# Substitutions at the interface between a nanobody and a DUF3077 protein

The target, a DUF3077 domain-containing protein from Gammaproteobacteria, has the sequence: MTKGLPDPPVRATTAASSFSTCESSHPPLFAVRSGVDYEDALVHLSTLLKGAFATNLKALELAKGTCRDLLLSNDHGLDSAKAVVEALLDGVERQQLAGRKVVPGI

The starting binder, a nanobody (VHH), has the sequence: EVQLVESGGGLVQPGGSLRLSCVGSGRTRGFPYMGWYRQAPGQEPEFLARIRLFGKAKYADSVKGRFTISRDLAKSTVYLQMDYLKPEDTAVYYCNAARLSRGEEAWGQGTQVTVSS

Predicted starting complex, target first:
Amino acid sequence: MTKGLPDPPVRATTAASSFSTCESSHPPLFAVRSGVDYEDALVHLSTLLKGAFATNLKALELAKGTCRDLLLSNDHGLDSAKAVVEALLDGVERQQLAGRKVVPGI
Amino acid sequence: EVQLVESGGGLVQPGGSLRLSCVGSGRTRGFPYMGWYRQAPGQEPEFLARIRLFGKAKYADSVKGRFTISRDLAKSTVYLQMDYLKPEDTAVYYCNAARLSRGEEAWGQGTQVTVSS
Repeated sequence: MTKGLPDPPVRATTAASSFSTCESSHPPLFAVRSGVDYEDALVHLSTLLKGAFATNLKALELAKGTCRDLLLSNDHGLDSAKAVVEALLDGVERQQLAGRKVVPGI
Repeated sequence: EVQLVESGGGLVQPGGSLRLSCVGSGRTRGFPYMGWYRQAPGQEPEFLARIRLFGKAKYADSVKGRFTISRDLAKSTVYLQMDYLKPEDTAVYYCNAARLSRGEEAWGQGTQVTVSS
């Protein structure tokens, strides 16, 4: 049943942000496009964090001593970033579901 | 409209267990929310559970403690483990995928669960 969702509120969107200049050796190669929906950007960031977690986990399997300790510290930083993203998604959920008949279901 | 395919329904005795599966394809792989609803004959649809990409889940009070939602992102699959089933759990169970800010959602065709002795 696709009917019954209210029109979404005016959505927050990204501003443009250019990057990838190799320490200013060339013009930016990439940008975050302006106008990307906030939820879509957070979902994409979530997938990037999942990749970073997986990479860090693999590195931890290979590391010993001080290197391993640094990777454990990095894992904590990734956990913090995840918590921020999840809190922002909670905010999107609260805002988008306000005023809907959420339960019983649709 | 995107494809969601439920499976795992059937007939089970009271106190039994079932695990429902829902496989998403196409655009639903990127949807941040997947969940389960049910509808019994003559009743309004009922929200059961919803899960986000990192695994944060929410449950209706009526099923909390008996039902567990989980998600395997690599397989684009969401599961509903249903334990201690009661006759009042008899319904058609629907899988749902959603992007809230854009008001997009997709529904499966449903799978019948019947709890009867």

The site is largely helical and rich in acidic residues. In the starting model, the binder's CDR2 loop sets Arg50, Arg52 and Lys56 against a patch formed by target Glu86, Asp90 and Glu93, while binder Phe54 lies between target Lys50 and Lys82. CDR3 meets a second acidic patch, comprising target Asp37, Glu39 and Asp40. Numbering is sequential along each chain and follows no antibody scheme.

All structures and binding outcomes described here are computational predictions, not measurements. Each round modifies the current lead, initially the starting design, and is compared with it.

## Round 1: Tyr33His + Leu100Asn

Tyr33His + Leu100Asn leaves predicted affinity about the same. In CDR1, Tyr33 rests against target Glu93, whereas histidine only grazes Glu39 and Glu93. In CDR3, Leu100 packs against target Glu93, Gln96 and Leu97 and hydrogen-bonds through its backbone to Glu39; asparagine keeps only the Gln96 contact. The lost contacts appear dispensable or compensated, and the starting design remains the lead.

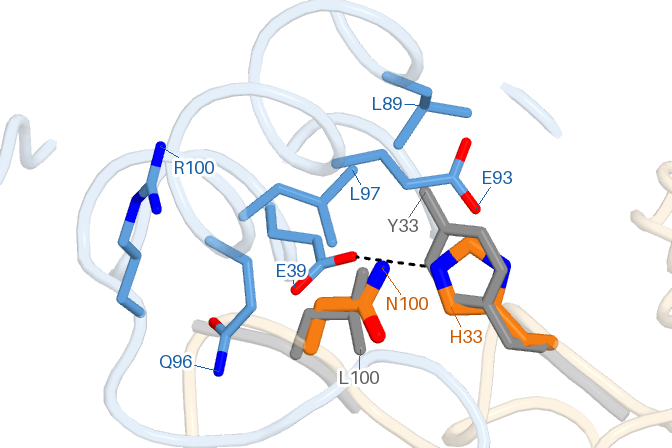
Tyr33His + Leu100Asn near target Glu39, Glu93, Gln96 and Leu97, with old side chains in gray, new ones in orange and target residues in blue. These views use one predicted model apiece and draw its polar contacts as dashes; the text follows the consensus of the predictions, so the two can differ.

## Round 2: Arg99Tyr

Arg99Tyr brings no appreciable predicted change and is not kept. The CDR3 arginine forms a salt bridge with target Asp40, while tyrosine merely brushes Glu39 and Asp40. Binder Arg102 also pairs with target Asp40, which may cushion the removal of this charge.

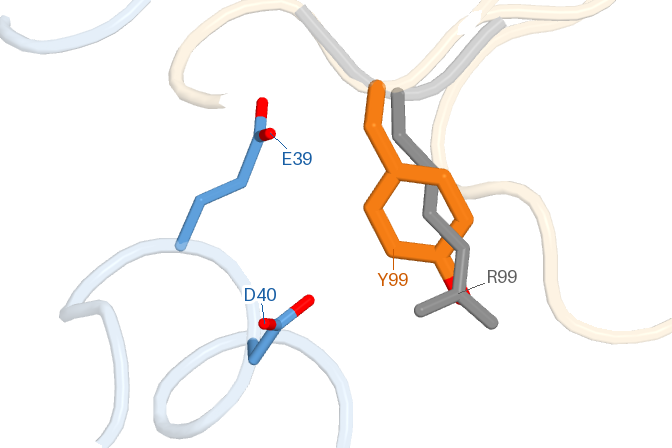
Arg99Tyr beside target Glu39 and Asp40.

## Round 3: Arg50Leu

With Arg50Leu, predicted affinity is lower, so the arginine stays. Its salt bridge to target Glu93 is beyond the means of a shorter, uncharged leucine. The variant cannot be placed reliably on the target, so this explanation is inferred from the starting structure alone.

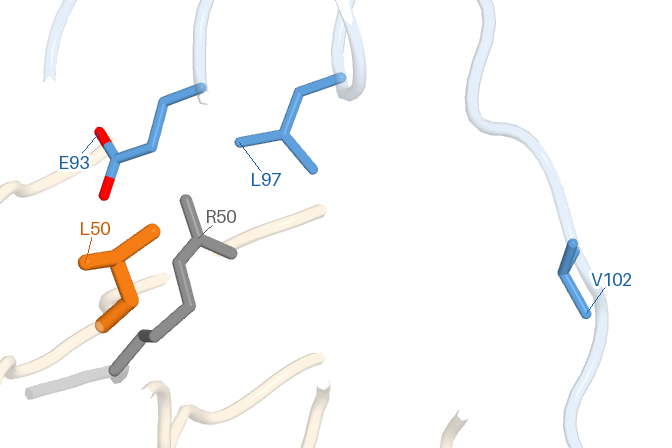
Arg50Leu with target Glu93, Leu97 and Val102.

## Round 4: Arg52Asn

Arg52Asn produces a predicted loss and is discarded. Arg52 forms salt bridges with target Glu86, Asp90 and Glu93, hydrogen-bonds to the Glu86 backbone and lies against Leu89. No dependable complex emerges for asparagine, which is plausibly too short to span this stretch of helix.

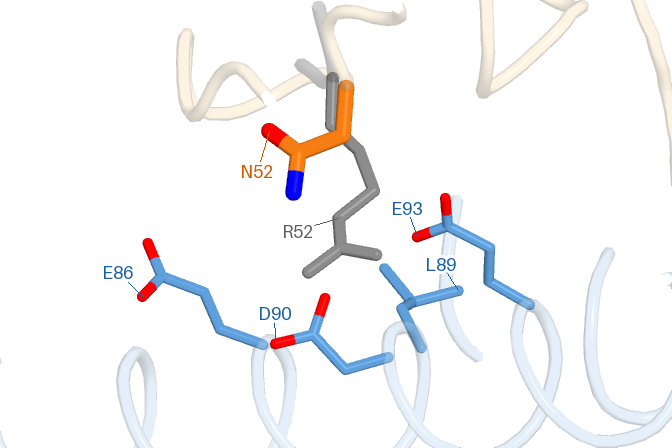
Arg52Asn facing target Glu86, Leu89, Asp90 and Glu93.

## Round 5: Leu100Lys

After Leu100Lys, predicted affinity is essentially unchanged, and the lead stands. Lysine preserves the backbone hydrogen bond to target Glu39 and the packing against Glu93 and Gln96, but not Leu97. It adds a salt bridge to target Glu93 while approaching the target's own Arg100, so attraction and repulsion may cancel.

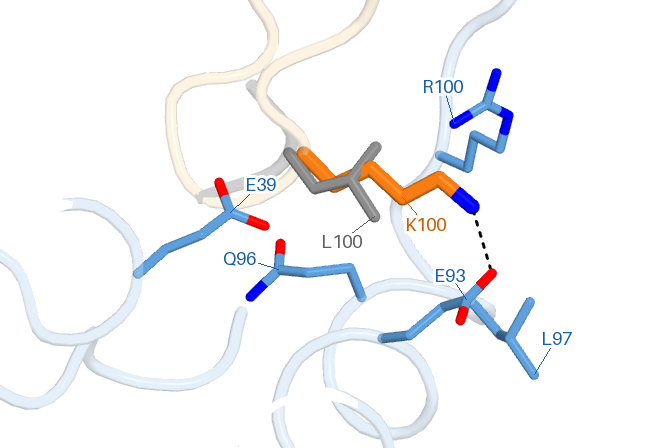
Leu100Lys among target Glu39, Glu93, Gln96, Leu97 and Arg100.

## Round 6: Phe54Met

Phe54Met is neutral in the prediction and is not adopted. The phenyl ring contacts target Ser46, Lys50, Lys82 and Glu86, whereas methionine reaches only Thr47 and Lys50. Binder Tyr33 gains packing and a hydrogen bond with target Glu39, possibly offsetting the narrower contact.

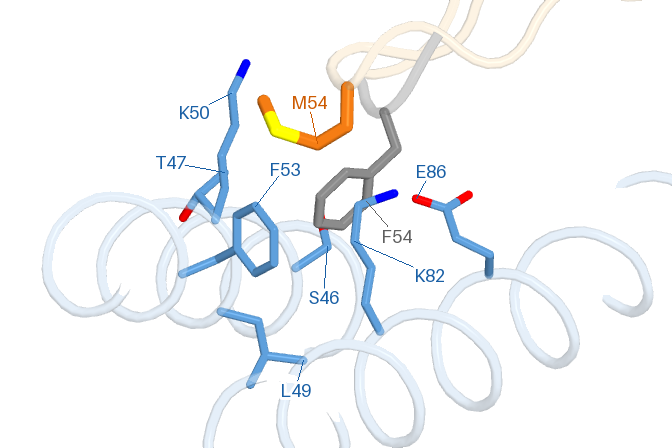
Phe54Met with target Ser46, Thr47, Lys50, Lys82 and Glu86.

## Round 7: Arg99Leu + Leu100Ser

Arg99Leu + Leu100Ser roughly matches the current lead in predicted affinity and does not replace it. Leu99 gives up the salt bridge to target Asp40 and only skims Val43, while Ser100 exchanges the former leucine's contacts for packing against target Glu39. The binder shifts, and its Arg102 gains a salt bridge to target Asp37, suggesting that CDR3 can meet this patch in more than one way.

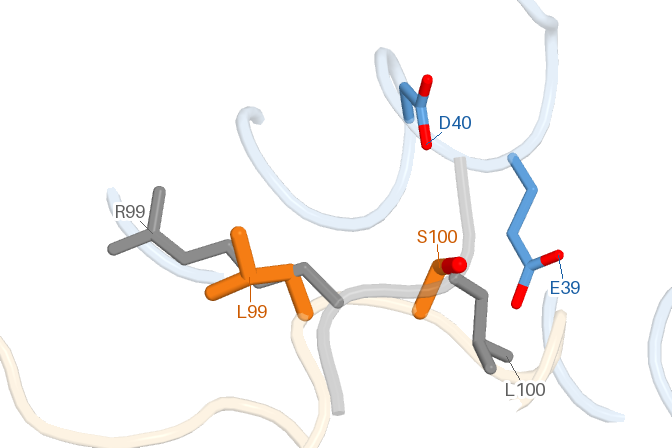
Arg99Leu + Leu100Ser near target Glu39 and Asp40, with the old binder superimposed on the new pose.

## Round 8: Arg52Gly + Arg99His

Under Arg52Gly + Arg99His, the modelled interface deteriorates, and neither substitution is kept. The pair removes an arginine from each acidic patch, and the binder's position becomes uncertain. Deleting the side chain at 52 would fit the loss in round 4, but the two effects cannot be separated.

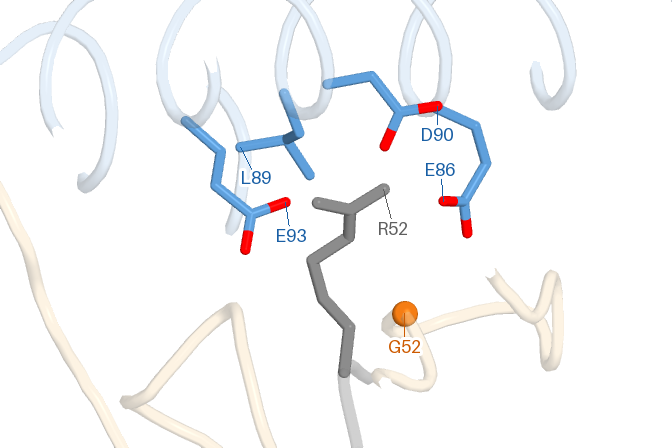
Arg52Gly opposite target Glu86, Leu89, Asp90 and Glu93.

## Round 9: Arg99Asn

Arg99Asn lowers predicted affinity, leaving the lead in place. Losing the salt bridge to target Asp40 cannot be the whole cause, since tyrosine was tolerated here, as was leucine alongside Ser100. A small polar residue may support the loop less well, but there is no trustworthy pose to confirm this.

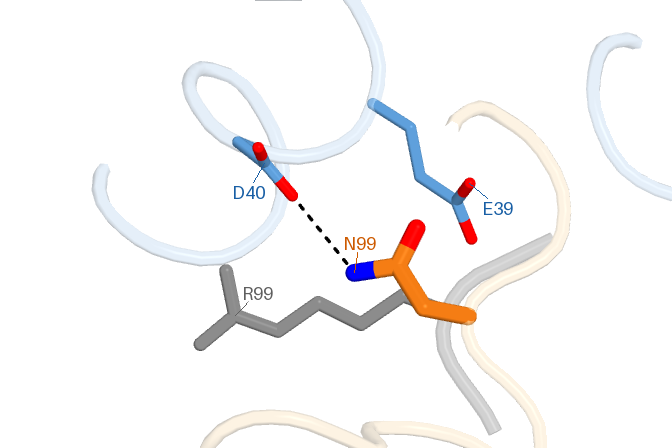
Arg99Asn next to target Glu39 and Asp40.

## Round 10: Leu53Glu

Leu53Glu yields neither a predicted gain nor a loss, and is set aside. Leucine packs against target Val43, while glutamate finds no stable partner. Binder Phe54 trades target Ser46, Lys82 and Glu86 for Thr47, and binder Tyr33 gains a hydrogen bond to target Glu39, so local rearrangement seems to absorb the change.

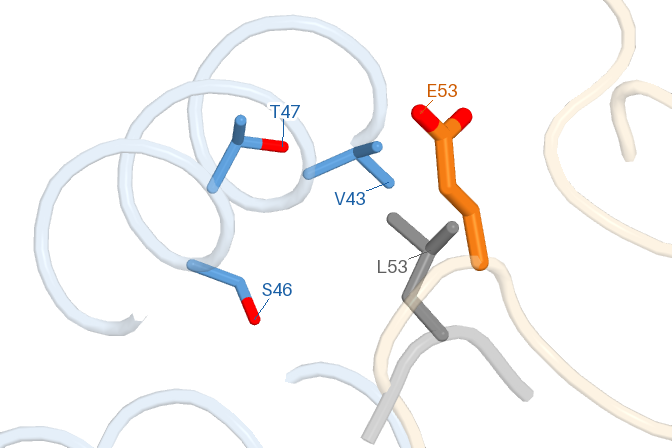
Leu53Glu alongside target Val43, Ser46 and Thr47.

## Round 11: Gly30Leu + Phe54Leu

Gly30Leu + Phe54Leu gives a predicted gain and becomes the current lead. In CDR1, Gly30 scarcely reaches target Val43, whereas Leu30 packs against target Thr47. Leu54 retains the phenylalanine's partners and adds target Val85. Both new contacts suit an aliphatic side chain, which can bury methyl groups on the target, although neither substitution can be credited alone.

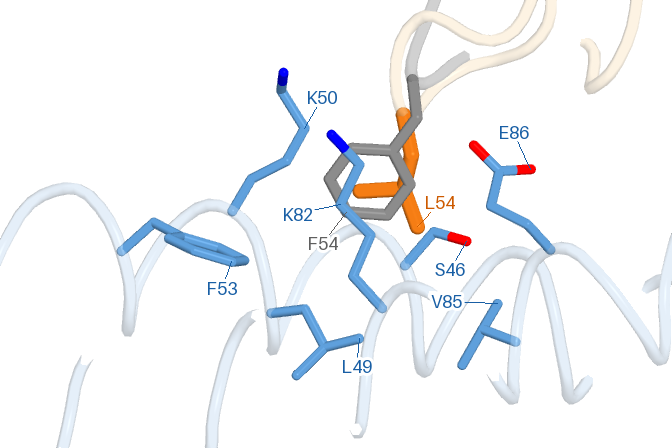
Phe54Leu amid target Ser46, Lys50, Lys82, Val85 and Glu86.

## Round 12: Leu54Tyr

For Leu54Tyr, predicted affinity is lower, and leucine is retained. Tyrosine touches target Thr47 and Lys50 and makes a backbone hydrogen bond with Lys82, but loses the packing against Ser46, Lys82, Val85 and Glu86. Binder Arg52 also loses its hydrogen bond to the target Glu86 backbone. The larger, hydroxyl-bearing ring probably fits less well between these helical segments.

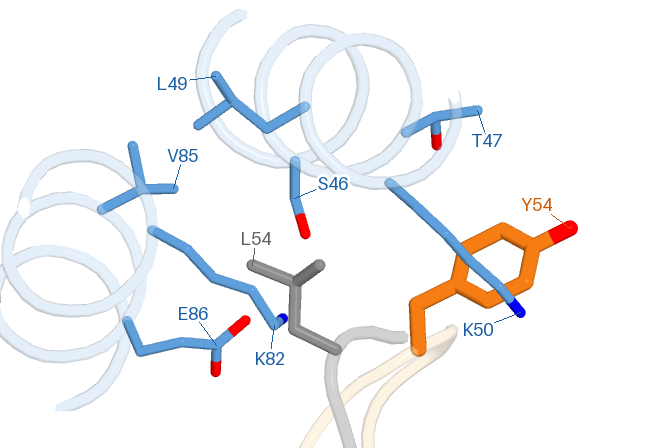
Leu54Tyr with target Ser46, Thr47, Lys50, Lys82, Val85 and Glu86.

## Round 13: Arg52Tyr

With Arg52Tyr, the modelled interface improves, and the substitution joins Leu30 and Leu54 in the lead. The arginine's salt bridges give way to hydrogen bonds with target Asp90 and Glu93 and packing against Asp90. Binder Pro32 also gains contact with target Leu89. Taken with the asparagine and glycine variants, this suggests that position 52 needs reach, bulk and a hydrogen-bond donor more than a positive charge.

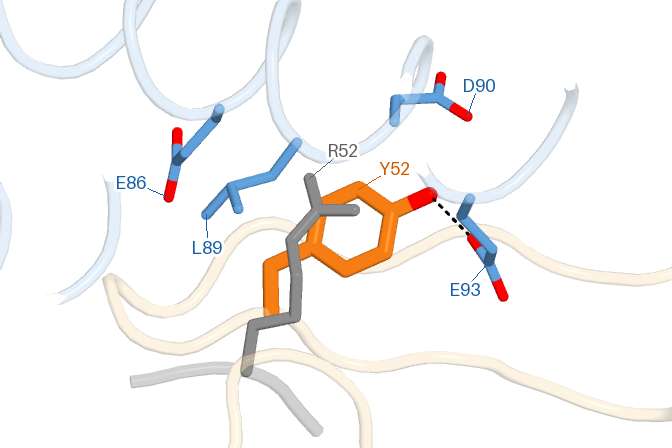
Arg52Tyr against target Glu86, Leu89, Asp90 and Glu93.

## Round 14: Arg50Ser

Arg50Ser causes a large predicted loss and is rejected. Serine hydrogen-bonds to target Glu93, but the arginine's salt bridge and packing there disappear, and CDR1 loses packing against target Glu39, Thr47 and Leu89. Since both leucine and serine fall short, position 50 appears to benefit from a long, positively charged side chain.

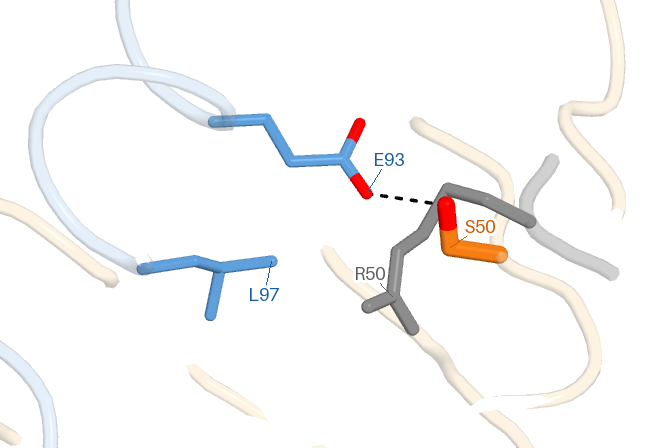
Arg50Ser beside target Glu93 and Leu97.

## Round 15: Ala98Val

Ala98Val makes predicted affinity much higher and is carried forward. The CDR3 alanine has no persistent target contact, whereas valine reaches target Leu97. Binder Tyr33 and Arg50 close onto the same leucine, and binder Leu30 gains contact with target Val43. A modest increase in size thus seems to organize a hydrophobic cluster, outweighing the lost hydrogen bond between binder Tyr33 and target Glu39.

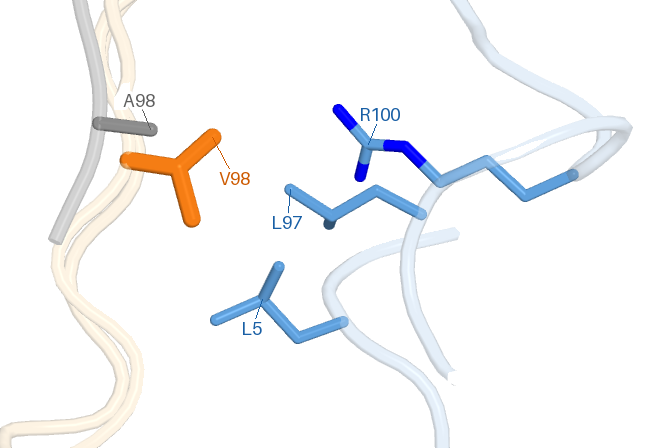
Ala98Val with target Leu5, Leu97 and Arg100.

## Round 16: Tyr52Arg + Leu100Tyr

Following Tyr52Arg + Leu100Tyr, the modelled interface deteriorates sharply, and the lead is unchanged. Arg52 recovers its salt bridges to target Glu86, Asp90 and Glu93, and Tyr100 keeps the leucine's contacts with target Glu39 and Gln96. However, binder Leu30 parts from target Val43, and binder Tyr33 from target Leu89. Disturbed CDR1 packing may outweigh the added charge pairs, though the responsible substitution is not isolated.

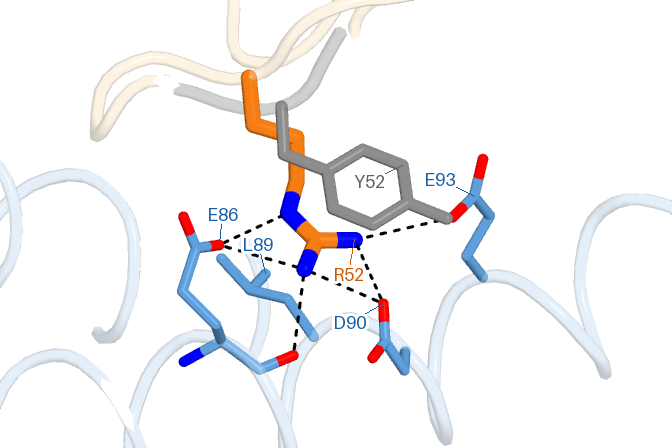
Tyr52Arg facing target Glu86, Leu89, Asp90 and Glu93.

## Round 17: Leu54Phe + Leu100Gln

Leu54Phe + Leu100Gln has far lower predicted affinity and is not retained. Phe54 keeps most of the leucine's partners, losing target Lys50, while Gln100 adds a hydrogen bond to target Arg11. These local changes hardly explain the size of the loss. More distant ones may contribute, as binder Leu30, Tyr33 and Pro45 separate from target Thr47, Leu97 and Val102, respectively.

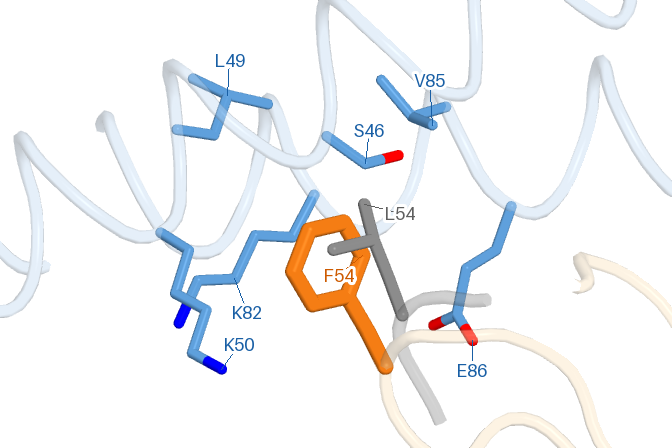
Leu54Phe among target Ser46, Lys50, Lys82, Val85 and Glu86.

## Round 18: Leu54Ser + Leu100Trp

Leu54Ser + Leu100Trp results in a large predicted loss, so the lead stands. The variant has no reliably modelled binding position. Serine probably cannot fill the space beside target Val85, and tryptophan may crowd the region around target Glu39 and Gln96, but either or both could be responsible.

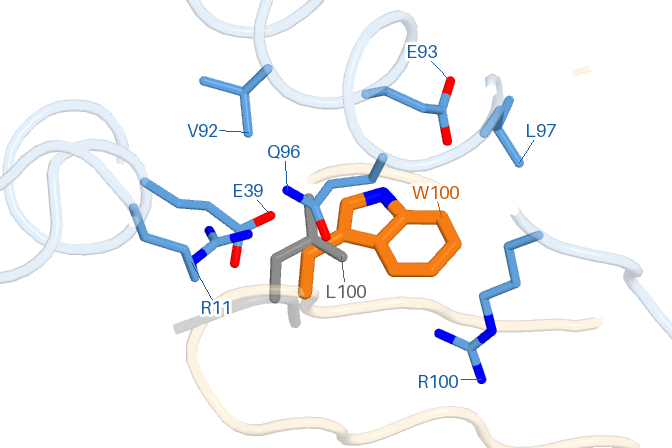
Leu100Trp near target Arg11, Glu39, Glu93, Gln96 and Leu97.

## The final design

The best design is the lead from round 15, which carries Gly30Leu + Arg52Tyr + Phe54Leu + Ala98Val. Its interface is confidently modelled, and its predicted affinity is far higher than that of the starting design.

Its sequence is: EVQLVESGGGLVQPGGSLRLSCVGSGRTRLFPYMGWYRQAPGQEPEFLARIYLLGKAKYADSVKGRFTISRDLAKSTVYLQMDYLKPEDTAVYYCNAVRLSRGEEAWGQGTQVTVSS

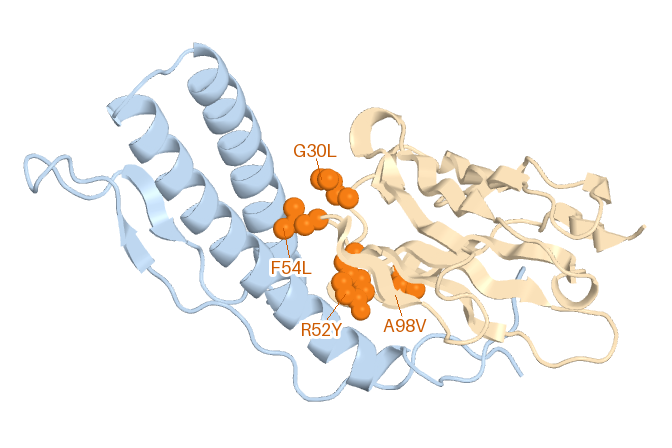
The whole final complex, with the target in pale blue, the binder in pale orange and side chains that differ from the start as orange spheres.

## What the predictions favor against this target

Despite the acidity of the site, the predictions favor adding moderately sized aliphatic side chains. The clearest case is binder Val98 against target Leu97. Binder Leu30 and Leu54 are favored as a pair, the first covering target Val43 and Thr47 and the second reaching Val85.

Along the target's acidic helix, the preferred binder residues are a long cation at 50, paired with target Glu93, and a tyrosine at 52 that both packs and hydrogen-bonds to target Asp90. In CDR3, Arg99 and Arg102 pair with target Asp40, while the backbone of binder residues 100 and 101 holds target Glu39. Framework residues, including binder Pro45 and Trp107, pack against the target's C-terminal tail, although their contribution is untested.

The predictions argue against leucine or serine at binder position 50, short side chains at 52, tyrosine at 54 and asparagine at 99. Position 100 tolerates several replacements in the starting design, but later changes there, each paired with one at 52 or 54, accompany large predicted losses. Above all, an extra salt bridge or hydrogen bond is not favored when it comes at the expense of the surrounding nonpolar packing.